Fitting a minibinder to the sulfur carrier protein CysO

How does a small helical protein grip a surface where prolines and other nonpolar side chains lie beside charged ones? Covering nonpolar atoms is generally favorable, but pulling a charge out of water has a cost. This site on CysO, a sulfur carrier protein from Chloroflexota, poses that problem to a 90-residue minibinder.

The target sequence: MAKVRLAPVLRSFAGGSKIVNAQGDTLGALLTNLYQSYPSLKEQIQPEQELSRFVNVYVDDQDVRYLQGLETPVSESATVTLLPAMAGGR

The starting binder: SPPPASIKELFSYSPEKMAREAEKILREGESDNDASKLFMLLGSGSPEVLEVLRKAGKVTPKARQALREALEFYKPPELREAIERVLARQ

None of these binders has been made or assayed, so every structure and outcome is a prediction. Each mutant carries one change to the binder and is compared with the parent sequence, meaning the best design so far, which is replaced only when a mutant ranks better.

1. Q: Loop residue Ala5 grazes the target's Val9. What does A5G do? A: The ranking holds about level. Gly5 keeps the same faint contact, so the methyl group seems to contribute little.

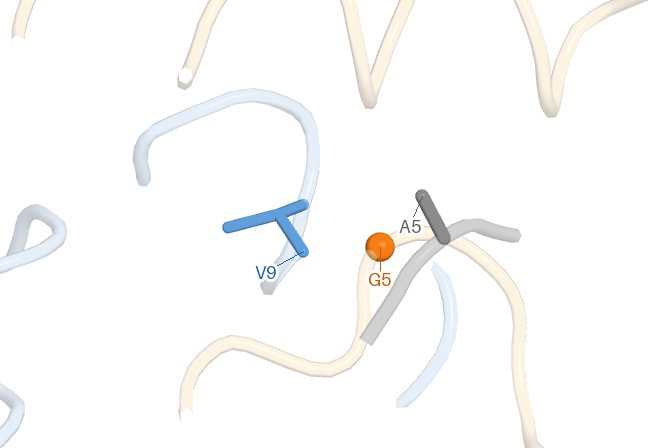
A5G beside target Val9, with the old side chain in gray, the new one in orange and target residues in blue. Only one of the repeated predictions is pictured each time, with dashes for its possible hydrogen bonds; the description keeps to bonds found in a majority of the models.

2. Q: Phe11, in helix 1, rests against target Phe54, Ala85, Met86 and Ala87. How does F11Y fare? A: It is predicted to be tolerated, with no clear gain. Tyr11 keeps similar packing and hydrogen bonds to the Ala85 backbone, which may only repay the cost of taking its hydroxyl out of water.

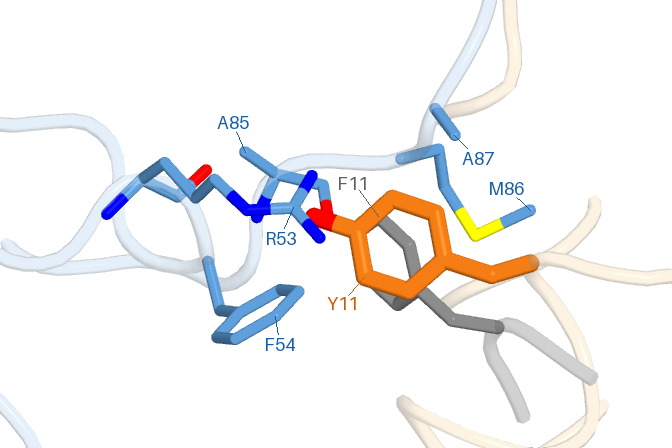
F11Y with target Phe54, Ala85, Met86 and Ala87.

3. Q: In helix 3, Phe39 lies against target Ala7, Pro8 and Pro84. What follows from F39W? A: Predicted affinity is about unchanged. Trp39 keeps those partners, while binder Phe73 and Tyr74 leave target Leu83 and Tyr74 meets target Ala87. The site apparently accommodates a larger, mostly nonpolar ring.

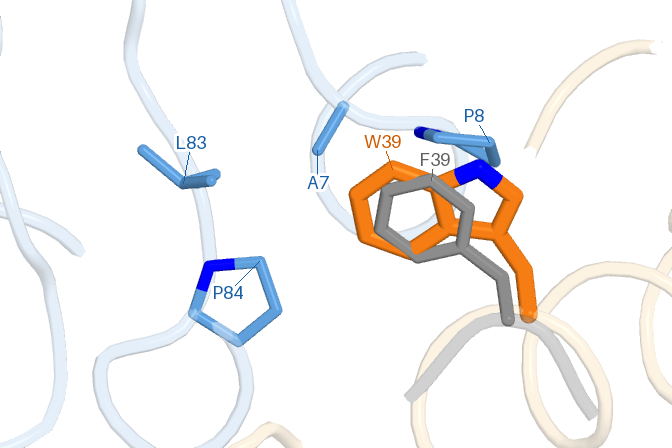
F39W with target Ala7, Pro8, Leu83 and Pro84.

4. Q: Met18, in helix 2, has no consistent contact with the target. Does M18D matter? A: The mutant ranks worse and cannot be placed reliably on CysO. Lost contacts do not explain this, though a charged residue that forms helices poorly may unsettle the binder itself.

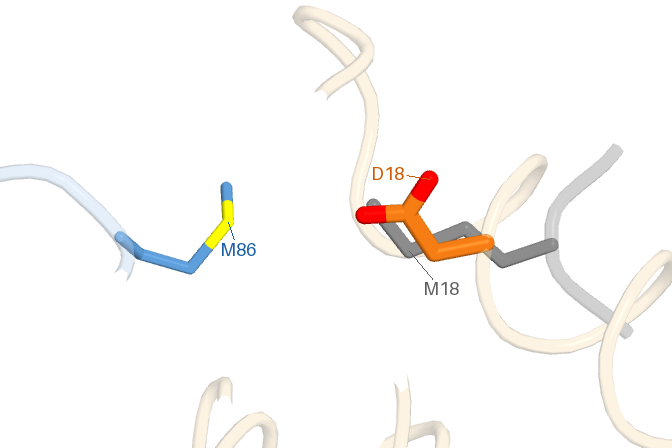
M18D with target Met86.

5. Q: Loop residue Pro4 brushes the target's Ser12. What about P4A? A: The predicted effect is neutral. Ala4 makes no lasting contact, suggesting that the light touch is dispensable.

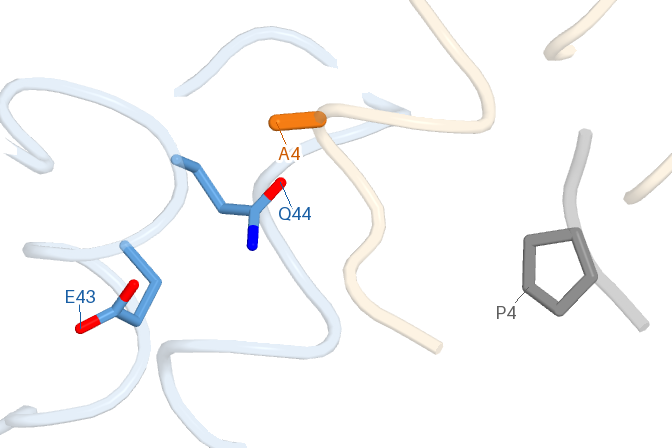
P4A with target Glu43 and Gln44, the old binder overlaid on the new pose.

6. Q: Glu69, in helix 5, leans on target Pro8 and forms a salt bridge with target Arg11. How does E69F compare? A: Predicted affinity decreases, and the binding geometry becomes uncertain. Phenylalanine cannot pair with arginine's charge as glutamate does, which is a likely cause.

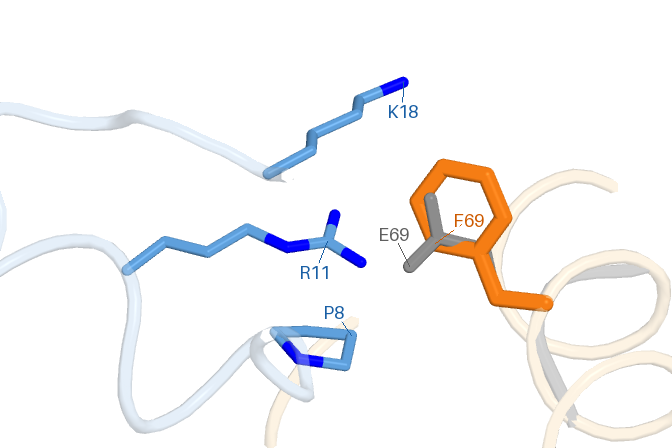
E69F overlaid on the parent's pose, with target Pro8, Arg11 and Lys18.

7. Q: Back at Ala5, with its glancing contact to target Val9, what does A5V bring? A: It ranks better and joins the parent sequence. Val5 still only skims Val9, while binder Glu72 gains a salt bridge to target Lys18. The local contacts do not explain the gain, although a branched side chain might steady the loop.

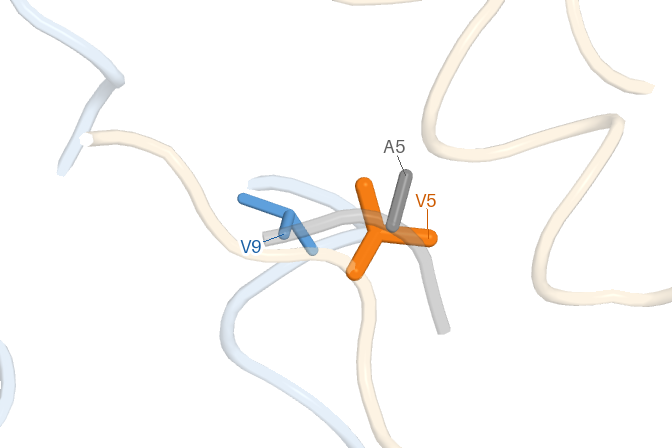
A5V with target Val9.

8. Q: Ile7, in helix 1, nestles among target Val9, Phe54 and Pro84. What happens with I7K? A: The change is predicted to be severely damaging, and no dependable pose emerges. Lysine probably brings an unpaired charge into a nonpolar cluster.

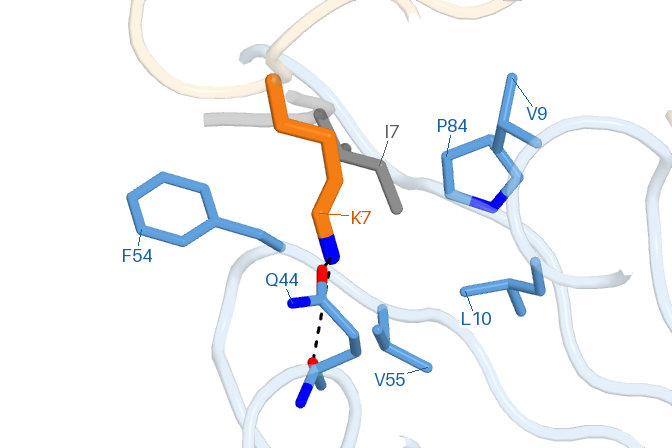
I7K with target residues including Val9, Phe54 and Pro84.

9. Q: Phe39 now contacts target Ala7, Pro8 and Leu83. What is the effect of adding a hydroxyl through F39Y? A: Predicted affinity decreases sharply, leaving no trustworthy model of the complex. Since the larger tryptophan is tolerated, the likely trouble is where the polar hydroxyl lands, more than overall size.

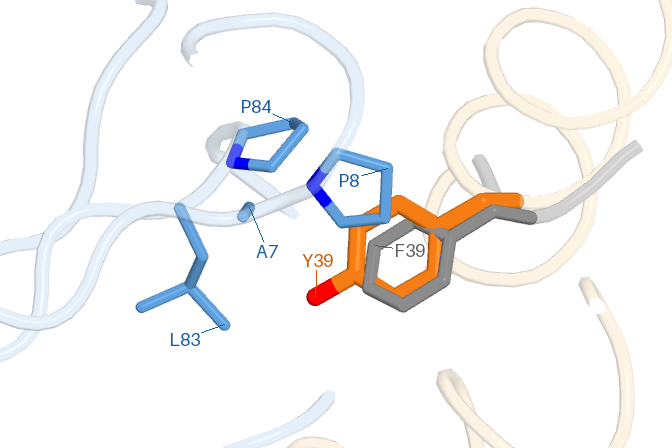
F39Y with target Ala7, Pro8, Leu83 and Pro84.

10. Q: Ser44, in helix 3, just reaches target Met86. Where does S44R rank? A: About level with the parent sequence. Arg44 meets target Ala87, while binder Phe11 loses Met86 and binder Glu72 loses its bridge to target Lys18. The gain and losses may cancel.

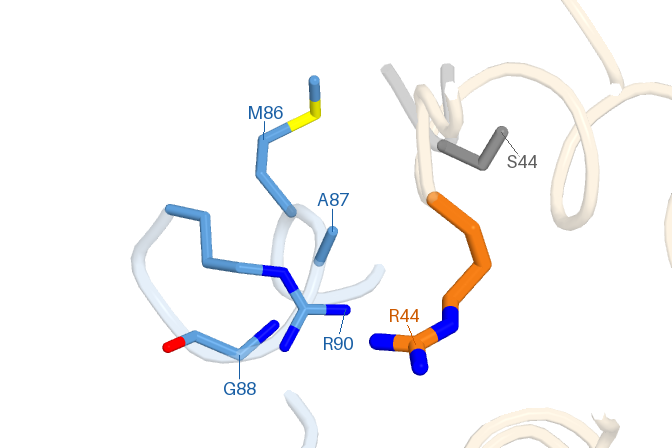
S44R with target Met86, Ala87, Gly88 and Arg90.

11. Q: Neighboring Gly43 also lightly touches target Met86. What does G43A do? A: This mutant ranks worse. Ala43 presses against Met86, and binder Glu72 again parts from target Lys18. The added methyl may crowd a place where the chains pass closely.

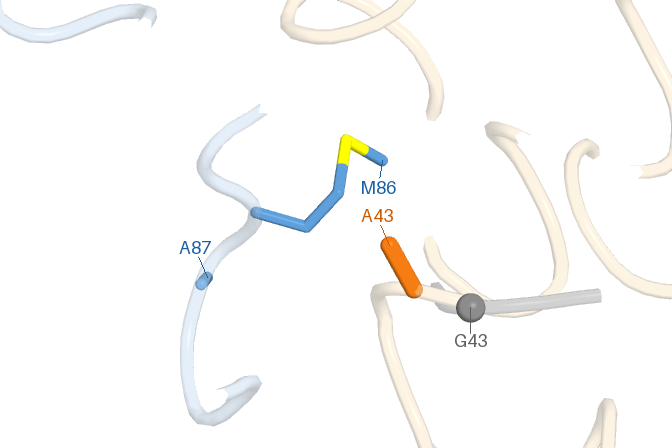
G43A with target Met86 and Ala87.

12. Q: Glu72, in helix 5, pairs with the charge of target Lys18. How does E72Y fare? A: It ranks far worse, with no well-defined placement. Tyrosine cannot form the salt bridge, but S44R loses that bridge harmlessly, so the ring's bulk or the missing negative charge may also count.

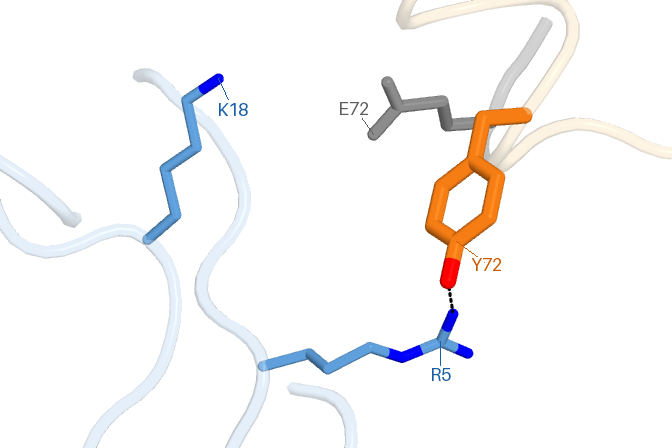
E72Y with target Arg5 and Lys18.

13. Q: Phe11 currently covers target Phe54, Ala85 and Met86. What happens when F11A removes its ring? A: Predicted affinity increases greatly, and the change is carried forward with A5V. Ala11 retains Phe54, binder Met40 reaches Met86, and binder Ser44 makes a backbone hydrogen bond with target Gly88. Removing bulk may let the target's tail settle against helix 3, even though binder Lys75 now sits near the like charge of target Arg90.

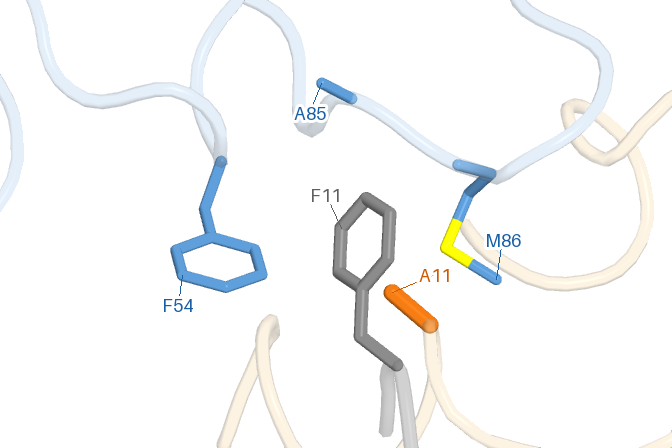
F11A with target Phe54, Ala85 and Met86.

14. Q: In this new parent sequence, Glu72 has a backbone hydrogen bond to target Arg5 as well as its Lys18 bridge. What does E72Y do here? A: It is again predicted to be very damaging. Tyr72 lies against Arg5 and hydrogen bonds to it, but binder Met18 loses target Met86 and binder Ser44 loses its bond to target Gly88. An acid seems better suited to this positive patch.

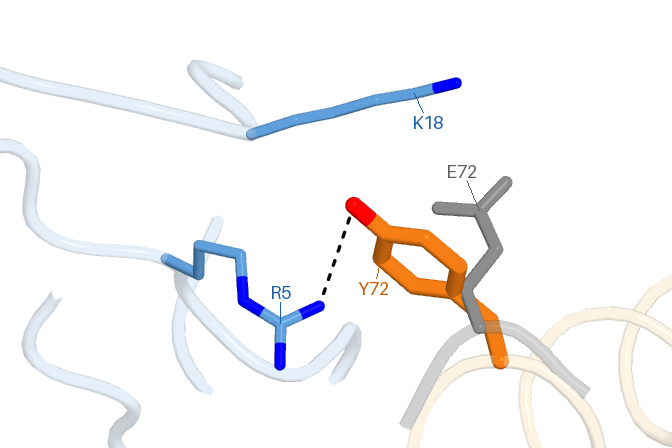
E72Y in the Ala11 binder, with target Arg5 and Lys18.

15. Q: Met40, in helix 3, fits against target Val9, Pro84 and Met86. How does M40Y compare? A: Predicted affinity decreases steeply. Tyr40 keeps only Pro84. Binder Pro4 gains target Ser12, but binder Met18 and Ser44 lose Met86, and binder Phe39 loses target Leu83. The rigid ring probably wedges the surfaces apart.

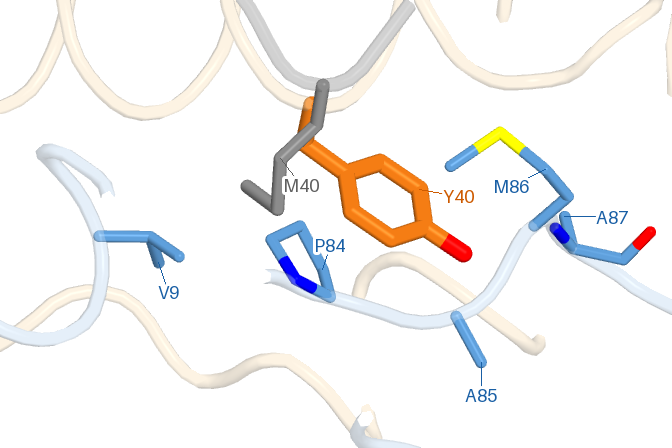
M40Y with target residues including Val9, Pro84 and Met86.

16. Q: Phe73, in helix 5, spans target Arg5, Leu6, Ala7, Thr81 and Leu83. What comes of F73E? A: It is predicted to be tolerated, ranking about the same. Glu73 keeps Leu83 and a backbone hydrogen bond to target Arg90, and forms salt bridges with Arg5 and Arg90. Other contacts shift too, but charge pairing plausibly offsets the lost packing.

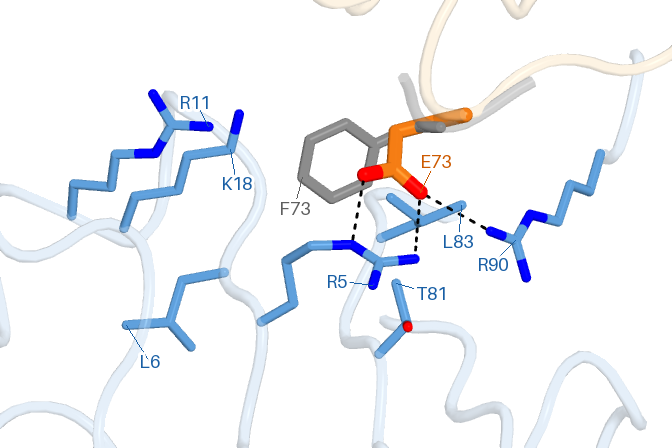
F73E with target residues including Arg5, Leu83 and Arg90.

17. Q: Phe39 now sits among target Ala7, Pro8, Leu83 and Pro84. What about F39R? A: The mutant ranks far worse, and its position on CysO is unresolved. These nonpolar neighbors likely offer nothing to compensate for burying arginine's charge.

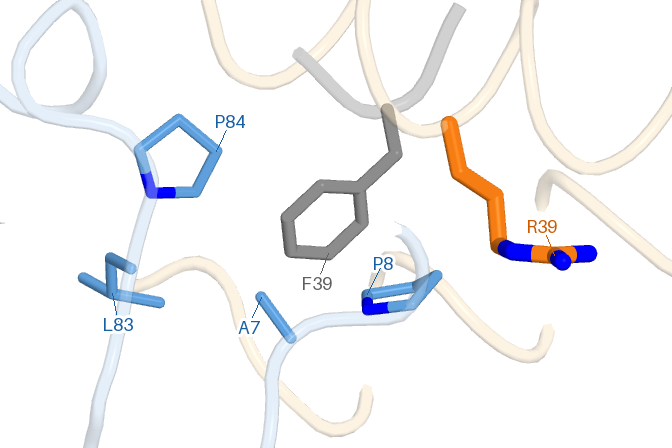
F39R with target Ala7, Pro8, Leu83 and Pro84.

18. Q: Met40 still contacts target Val9, Pro84 and Met86. What is the effect of M40V? A: It is predicted to be advantageous and enters the parent sequence. Val40 keeps the same partners, and binder Ala11 gains Met86. Binder Phe39 loses target Leu83, and backbone hydrogen bonds to target Gly88 and Arg90 disappear. A compact, less flexible side chain may fill this space at lower cost.

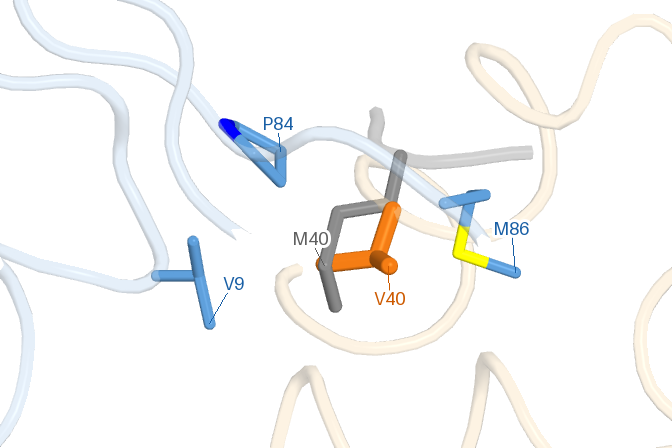
M40V with target Val9, Pro84 and Met86.

19. Q: Next to Val40, Phe39 touches target Ala7, Pro8 and Pro84. How does F39E fare? A: There is a large decrease in predicted affinity. Glu39 holds only Pro8, and binder Ser36 loses target Val9. A carboxylate appears to be a poor substitute for a ring on this nonpolar surface.

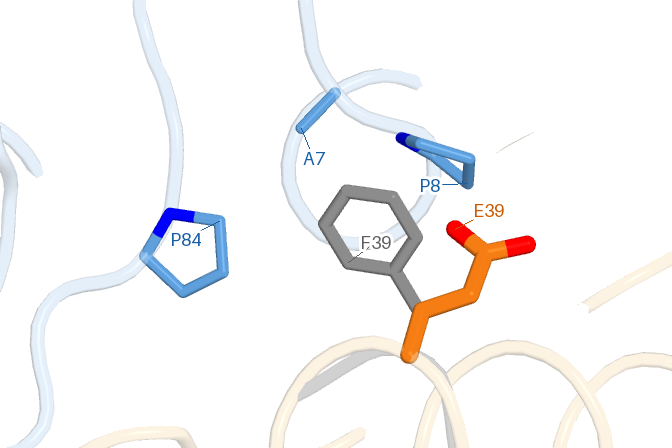
F39E with target Ala7, Pro8 and Pro84.

The best design combines A5V, F11A and M40V. It ranks far better than the start, and its interface is predicted with confidence.

Its sequence: SPPPVSIKELASYSPEKMAREAEKILREGESDNDASKLFVLLGSGSPEVLEVLRKAGKVTPKARQALREALEFYKPPELREAIERVLARQ

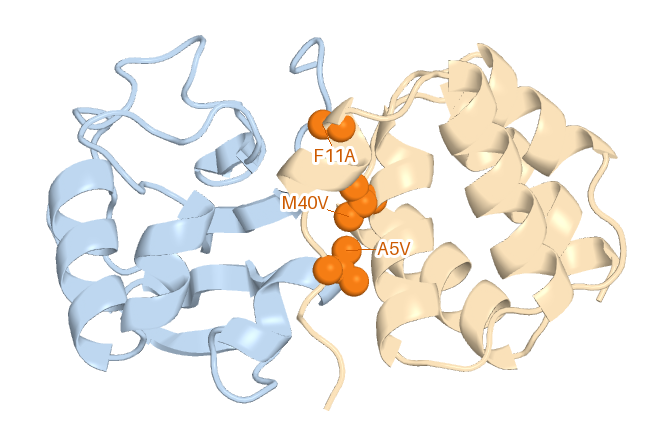
The final complex, with the target in pale blue, the binder in pale orange and side chains that differ from the start as orange spheres.

What does CysO want from a binder? The predictions favor a nonpolar center, with binder Ile7, Phe39 and Val40 covering target Ala7, Pro8, Val9, Phe54, Pro84 and Met86. Position 39 suits phenylalanine or tryptophan, while position 40 does best with compact valine. Near the target's Met86, small binder residues are preferred: alanine at 11 and glycine at 43. Valine at 5 also helps, for less evident reasons.

Around that center, the predictions favor binder Glu69 and Glu72 facing target Arg11 and Lys18, while position 73 accepts either phenylalanine or glutamate. They argue against lysine at 7, aspartate at 18, tyrosine or either charge at 39, tyrosine at 40, and aromatic replacements for the acids at 69 and 72.